Side-chain replacements in a nanobody against a TonB-dependent receptor

The starting design is a nanobody (VHH) modelled against a helix and a neighbouring strand of a TonB-dependent receptor from Alphaproteobacteria.

Target sequence, possibly a single domain of the receptor: MRASSTDPLSQFTVDVVFFSGTEQFATETYQVSATTWYMAEQQALHMSVGSAYDNSRIPDLSRTANVRAA

Starting design: EVQLVESGGGLVQAGGSLRLSCAASGFTVSSYTMGWYRQAPGKQRVVVASIFTNGNTFYPDSVKGRFTISRDNAKNTVYLQMNSLKPEDTAVYYCAKISTRRKFRVTHWGQGTQVTVSS

Numbering is sequential along each chain and follows no antibody scheme. Residues belong to the binder unless marked as the target's. Every structure here, and every gain, loss or tie, is computed rather than measured.

Target H46, on the helix, is the centre of the site. It forms hydrogen bonds with framework Y37 and CDR2 S50, and lies against V47 and F104. In CDR2, F52 covers target M39 and Q42, and F58 meets target Q43. Toward the end of the helix, Y37 and W109 rest on target V49, and Q44 bonds to the backbone of target G50. CDR3 follows the strand: K103 lies across target F19, S62 and T64, F104 pairs its backbone with that of target R63, and R105 forms a salt bridge with target D60. This design is the first running best.

Design 1. F52->M ranks far worse than the start. Phenylalanine lies against target M39 and Q42, whereas the methionine variant cannot be placed reliably. Both side chains are hydrophobic, so the flat, rigid shape of the ring may be what suits this part of the helix.

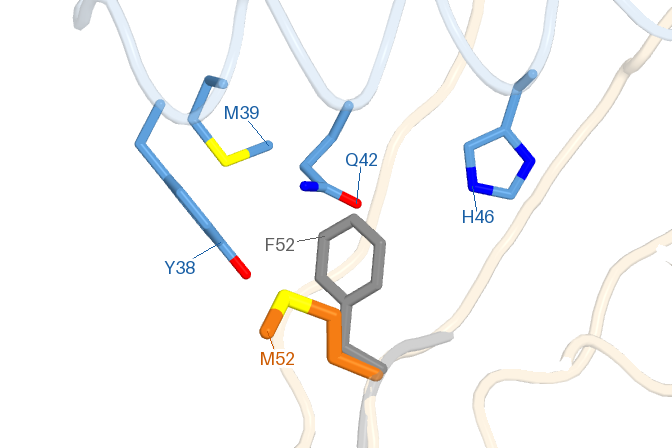
F52->M laid onto the earlier pose near target Y38, M39, Q42 and H46, with the old side chain gray, the new one orange and target residues blue. Dashes in these pictures mark polar contacts in a single prediction; only those that persist from model to model count as bonds in the text.

Design 2. S50->L greatly reduces predicted binding. Leucine lacks the hydroxyl that bonds to target H46, and no dependable complex emerges. Its extra bulk probably also crowds the histidine. The start remains the running best.

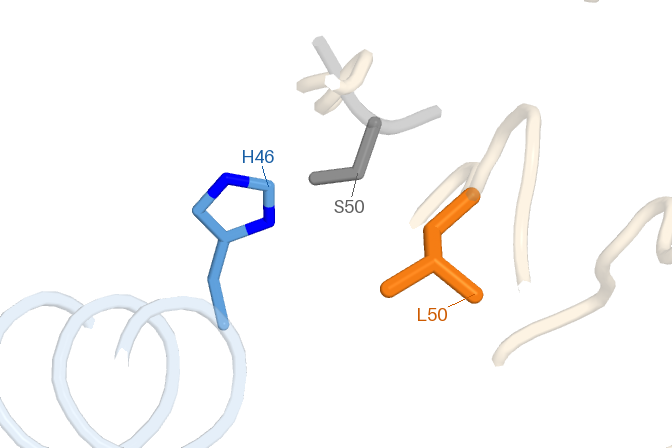
S50->L beside target H46.

Design 3. F52->H/T57->I is favored by the calculation. Histidine keeps a flat ring at 52 and trades packing against target M39 and Q42 for a hydrogen bond to target Y38. Also in CDR2, T57 grazes target R2 and M39, while I57 has no lasting contact. The share due to each replacement is unclear, and both enter the running best.

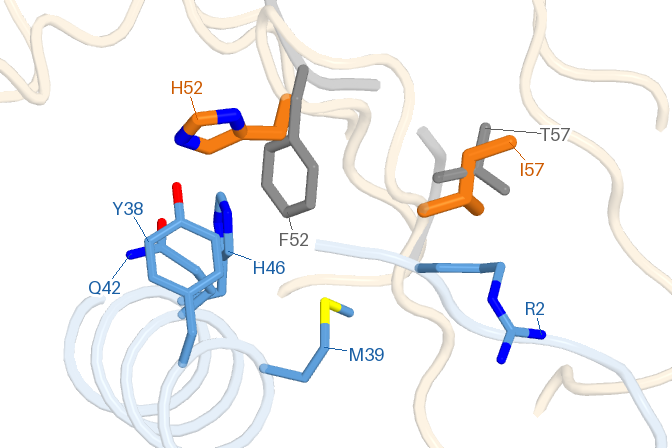
F52->H/T57->I with target R2, Y38, M39, Q42 and H46.

Design 4. I57->W/I98->N ranks far below the running best. Beforehand, I57 has no regular partner and I98, in CDR3, only brushes target H46; afterwards the binding mode is uncertain. Such light contacts do not explain so large a loss.

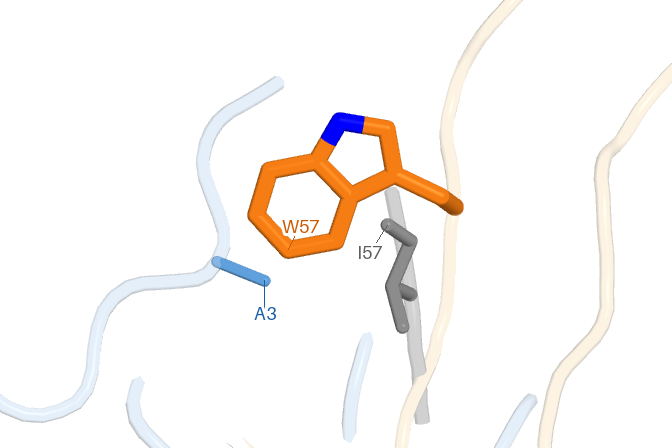
I57->W near target A3.

Design 5. With T33->S/F104->W, predicted binding improves. Like phenylalanine, tryptophan sits against target L45, H46, V49 and R63 and keeps the backbone hydrogen bond to the last of these. In CDR1, serine gives up threonine's faint contact with target H46. The larger ring may fill the space between helix and strand more fully, though this pair alone cannot show that. Both replacements are carried forward.

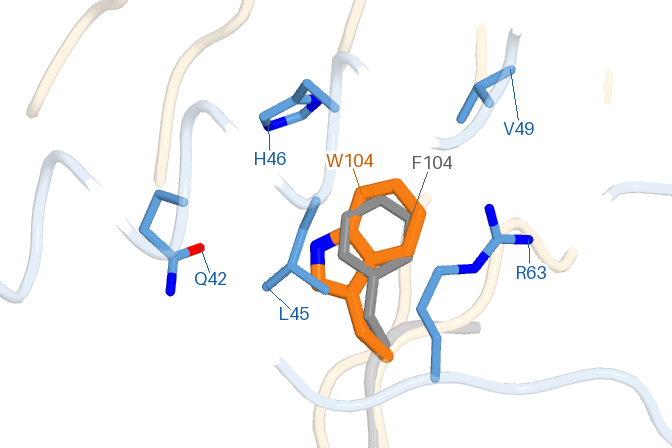
F104->W among target Q42, L45, H46, V49 and R63.

Design 6. F58->V/K103->M is strongly disfavored. Valine removes the ring that meets target Q43, and methionine removes the charged tip of the chain spanning target F19, S62 and T64. The model finds no convincing placement, and either loss could be responsible.

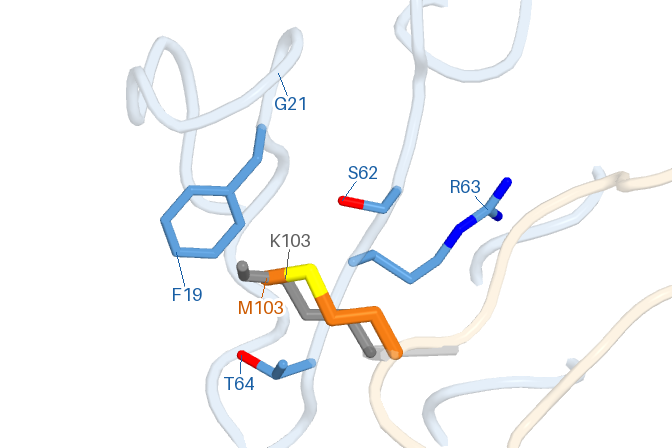
K103->M with target F19, G21, S62, R63 and T64.

Design 7. H52->F/W104->F leaves predicted binding about unchanged. Position 52 loses its hydrogen bond to target Y38 and now covers target M39, Q42 and H46, while F104 keeps the partners of tryptophan. Elsewhere, Y37 gains a bond to the backbone of target H46, F58 reaches target M47, and Q44 stops resting on target G50. The replacements may be neutral or may cancel. Design 5 stays the running best.

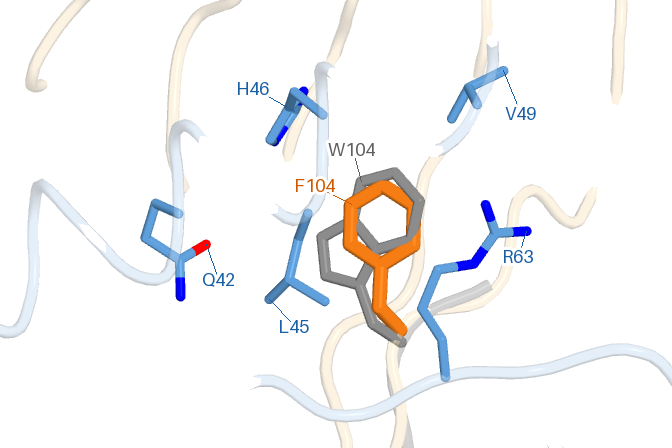
W104->F among target Q42, L45, H46, V49 and R63.

Design 8. N54->S/F58->Y ranks about level with the running best. Neither residue at CDR2 position 54 holds a steady contact, and tyrosine meets target Q43 as phenylalanine does. An added hydroxyl appears tolerable when the six-membered ring remains. The pair is not kept.

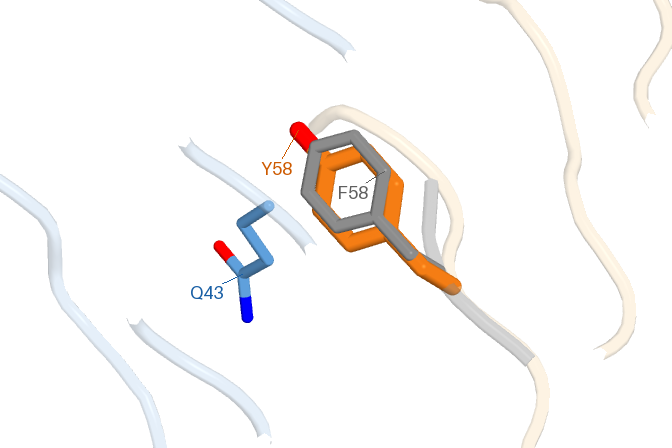
F58->Y beside target Q43.

Design 9. W104->L sharply reduces predicted binding. The ring seated against target L45, H46, V49 and R63 gives way to a smaller, branched side chain, and the complex becomes uncertain. Since phenylalanine and tryptophan both fit here, the site seems to need a broad aromatic face.

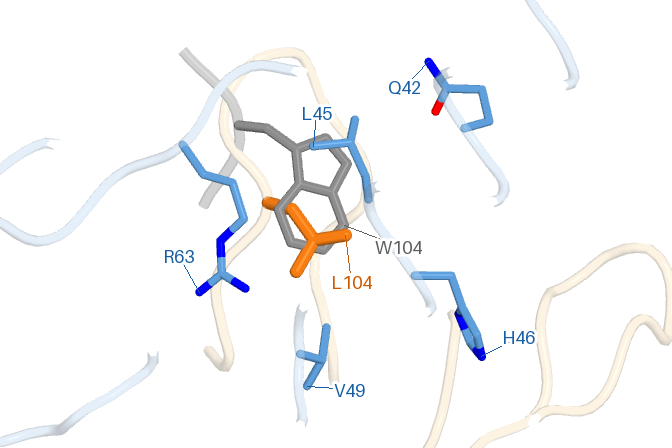
W104->L among target Q42, L45, H46, V49 and R63.

Design 10. N56->Q/R105->P ranks far worse. In the running best, N56 of CDR2 touches target M39, and R105 pairs with target D60 while leaning on target S62. The variant has no trustworthy placement. Proline removes the charge and may distort the backbone beside the target strand, although the longer glutamine could also contribute.

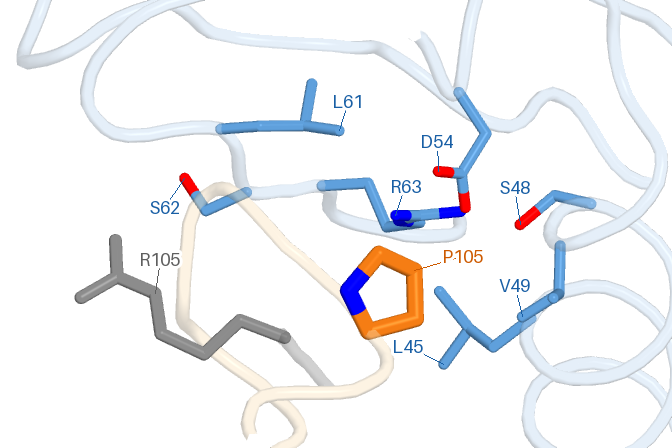
R105->P laid onto the earlier pose, with target residues including V49, L61, S62 and R63.

Design 11. The calculation strongly disfavors K103->G/W104->F. F104 retains the contacts of tryptophan, but glycine only skims target R63 and T64, where lysine covers target F19, S62 and T64. Losing that long side chain, and loosening the loop, is the likelier cause.

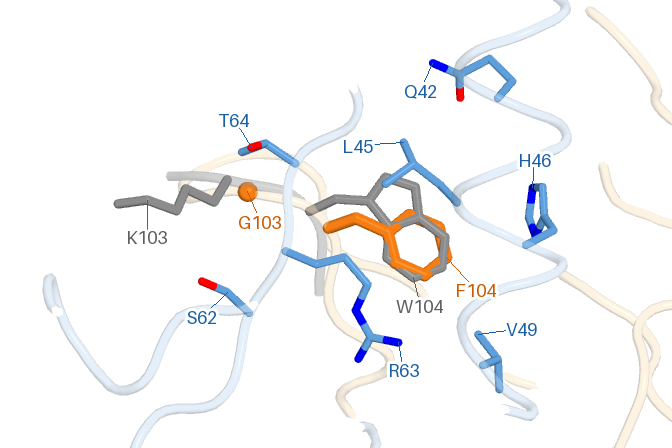
K103->G/W104->F with target L45, H46, V49, S62, R63 and T64.

Design 12. R102->H/W104->R greatly reduces predicted binding. R102, in CDR3, makes only glancing contact with target S62, whereas W104 sits in the core of the interface. No reliable complex results, plausibly because a charged group suits target L45 and V49 poorly, but the effect of H102 is not separated.

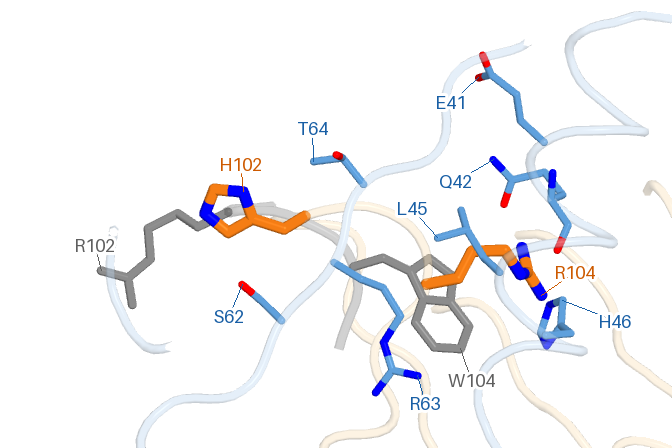
R102->H/W104->R laid onto the earlier pose, with target residues including L45, H46, S62 and R63.

Design 13. R105->F ranks far worse. Phenylalanine cannot reproduce the salt bridge to target D60, and the binder's position is no longer well defined. This polar edge, around target D60 and S62, appears to prefer a long, positively charged side chain.

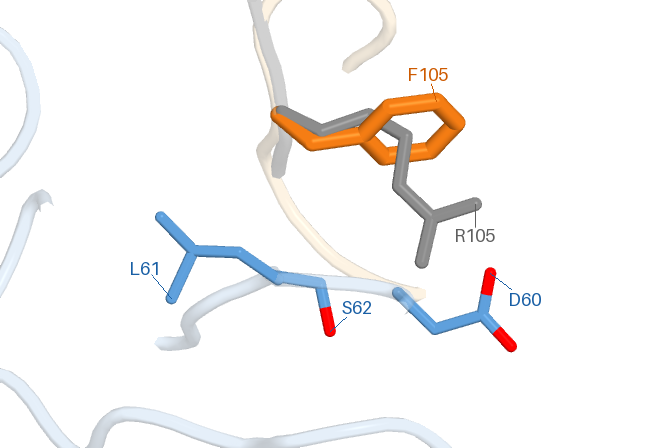
R105->F near target D60, L61 and S62.

Design 14. N54->Y/F58->H is heavily disfavored. Tyrosine adds bulk at a position without a stable contact, and histidine replaces the ring against target Q43 with a smaller, more polar one. The modelled complex is too uncertain to show which matters.

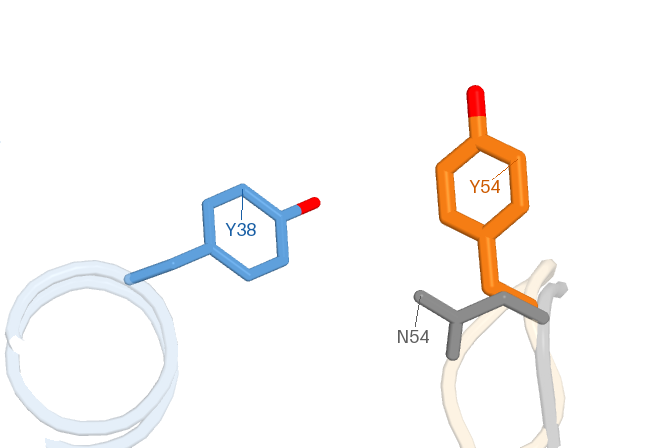
N54->Y laid onto the earlier pose beside target Y38.

Design 15. S50->D/I98->V reduces predicted binding. Aspartate still touches target H46 but loses serine's hydrogen bond, and valine drops isoleucine's slight contact with the same residue. A carboxylate can in principle bond to histidine, so the difficulty may be geometric, with a possible contribution from V98.

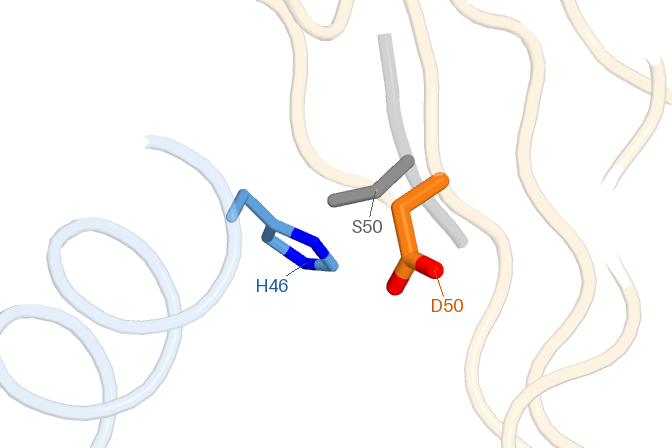
S50->D beside target H46.

Design 16. H52->F ranks better and becomes the running best. Histidine's hydrogen bond and packing with target Y38 give way to a ring spread over target M39, Q42, Q43 and H46. S33 also gains a hydrogen bond to target H46, and F58 reaches target M47. Broader coverage of the helix seems to outweigh the lost bond. Design 7 differs from this one only in having F104 and merely ties design 5, which suggests that tryptophan is the better ring at 104.

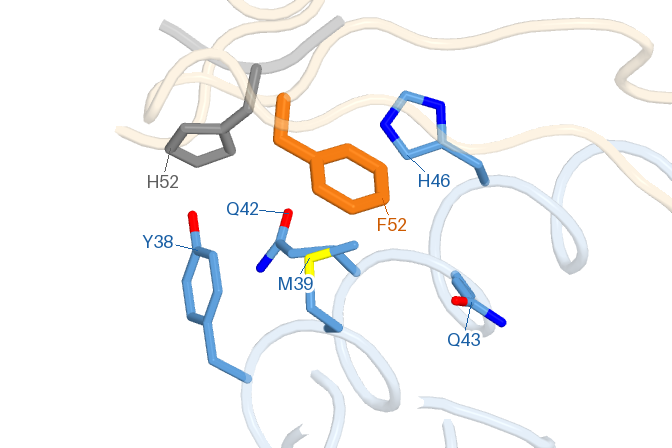
H52->F with target Y38, M39, Q42, Q43 and H46.

Design 17. With S50->N/F58->D, predicted binding falls steeply. A larger amide replaces the hydroxyl bonded to target H46, and a short acid replaces the ring over target Q43 and M47. The model settles on no clear arrangement. Crowding at 50 and lost nonpolar surface at 58 are both plausible causes.

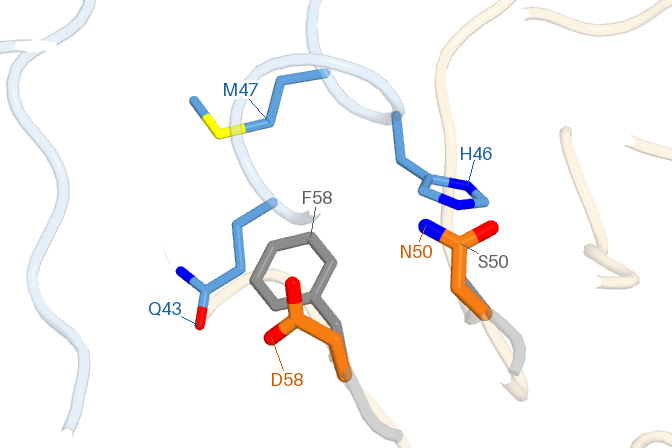
S50->N/F58->D laid onto the earlier pose near target Q43, H46 and M47.

Design 18. F58->T/R105->N ranks far worse. T58 touches target M39 in place of target Q43 and M47. N105 stays against target S62 and bonds to target R63 and the backbone of target L61, but the salt bridge is gone. The binder shifts, gaining contacts from Q44 to target G50 and from F52 to target Y38. It loses the S33 bond to target H46, the R45 backbone bond to target G50 and the V47 contact with target M47. The new interactions apparently do not make up for the old.

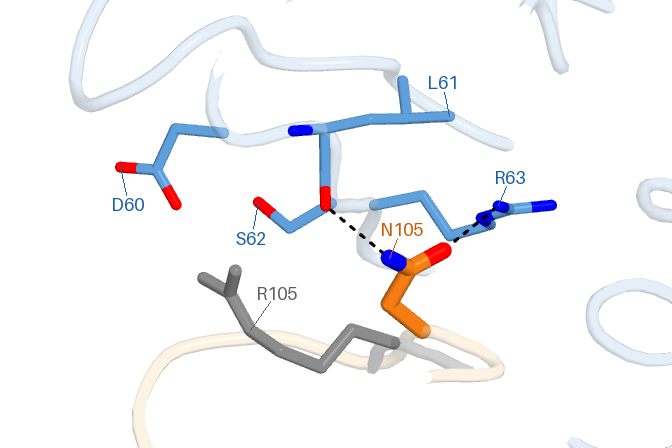
R105->N near target D60, L61, S62 and R63.

Design 19. K103->G/W104->F, now alongside F52, is strongly disfavored. F104 keeps the partners of tryptophan, but glycine leaves target F19 and only grazes target S62, R63 and T64. V106 gains contact with target V49, while the S33 bond to target H46, the Q44 packing against target G50 and the R45 backbone bond there are lost. Only G103 separates this variant from the much better ranked design 7, so the missing lysine appears to be the main cost.

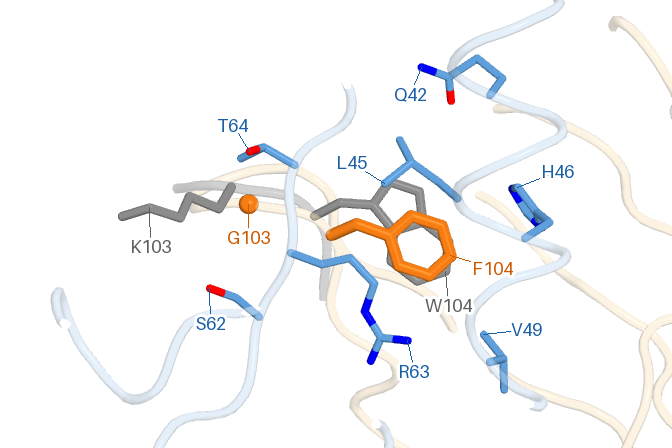
K103->G/W104->F with target L45, H46, V49, S62, R63 and T64.

Design 16 is the best of the series. It carries T33->S/T57->I/F104->W, ranks far better than the start and has a confidently predicted interface.

Final sequence: EVQLVESGGGLVQAGGSLRLSCAASGFTVSSYSMGWYRQAPGKQRVVVASIFTNGNIFYPDSVKGRFTISRDNAKNTVYLQMNSLKPEDTAVYYCAKISTRRKWRVTHWGQGTQVTVSS

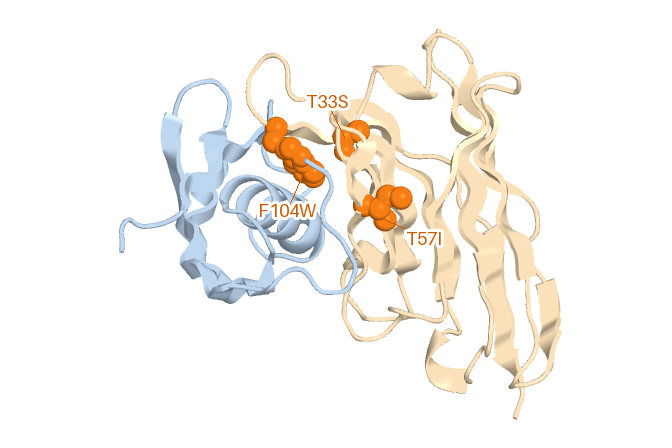
The whole final complex, with the target pale blue, the binder pale orange and the side chains that differ from the start as orange spheres.

The predictions favor a binder that surrounds target H46 with hydroxyl groups, from S33, Y37 and S50, and covers the helix with aromatic rings. Phenylalanine ranks above histidine at 52, phenylalanine or tyrosine serves at 58, and tryptophan appears preferable to phenylalanine at 104, between helix and strand. Along the strand, the calculation favors long basic side chains, with K103 lying across target F19, S62 and T64 and R105 reaching target D60. Framework Q44, R45, V47 and W109 complete the modelled interface but are never varied. S33 and I57 are never tested singly, and the contacts offer no role for I57.

The predictions disfavor methionine at 52, leucine at 50 or 104, glycine at 103 and phenylalanine at 105. On the weaker evidence of paired replacements, they also argue against anything larger than serine at 50, small or strongly polar residues at 58, a charge at 104, and any residue at 105 that gives up the salt bridge.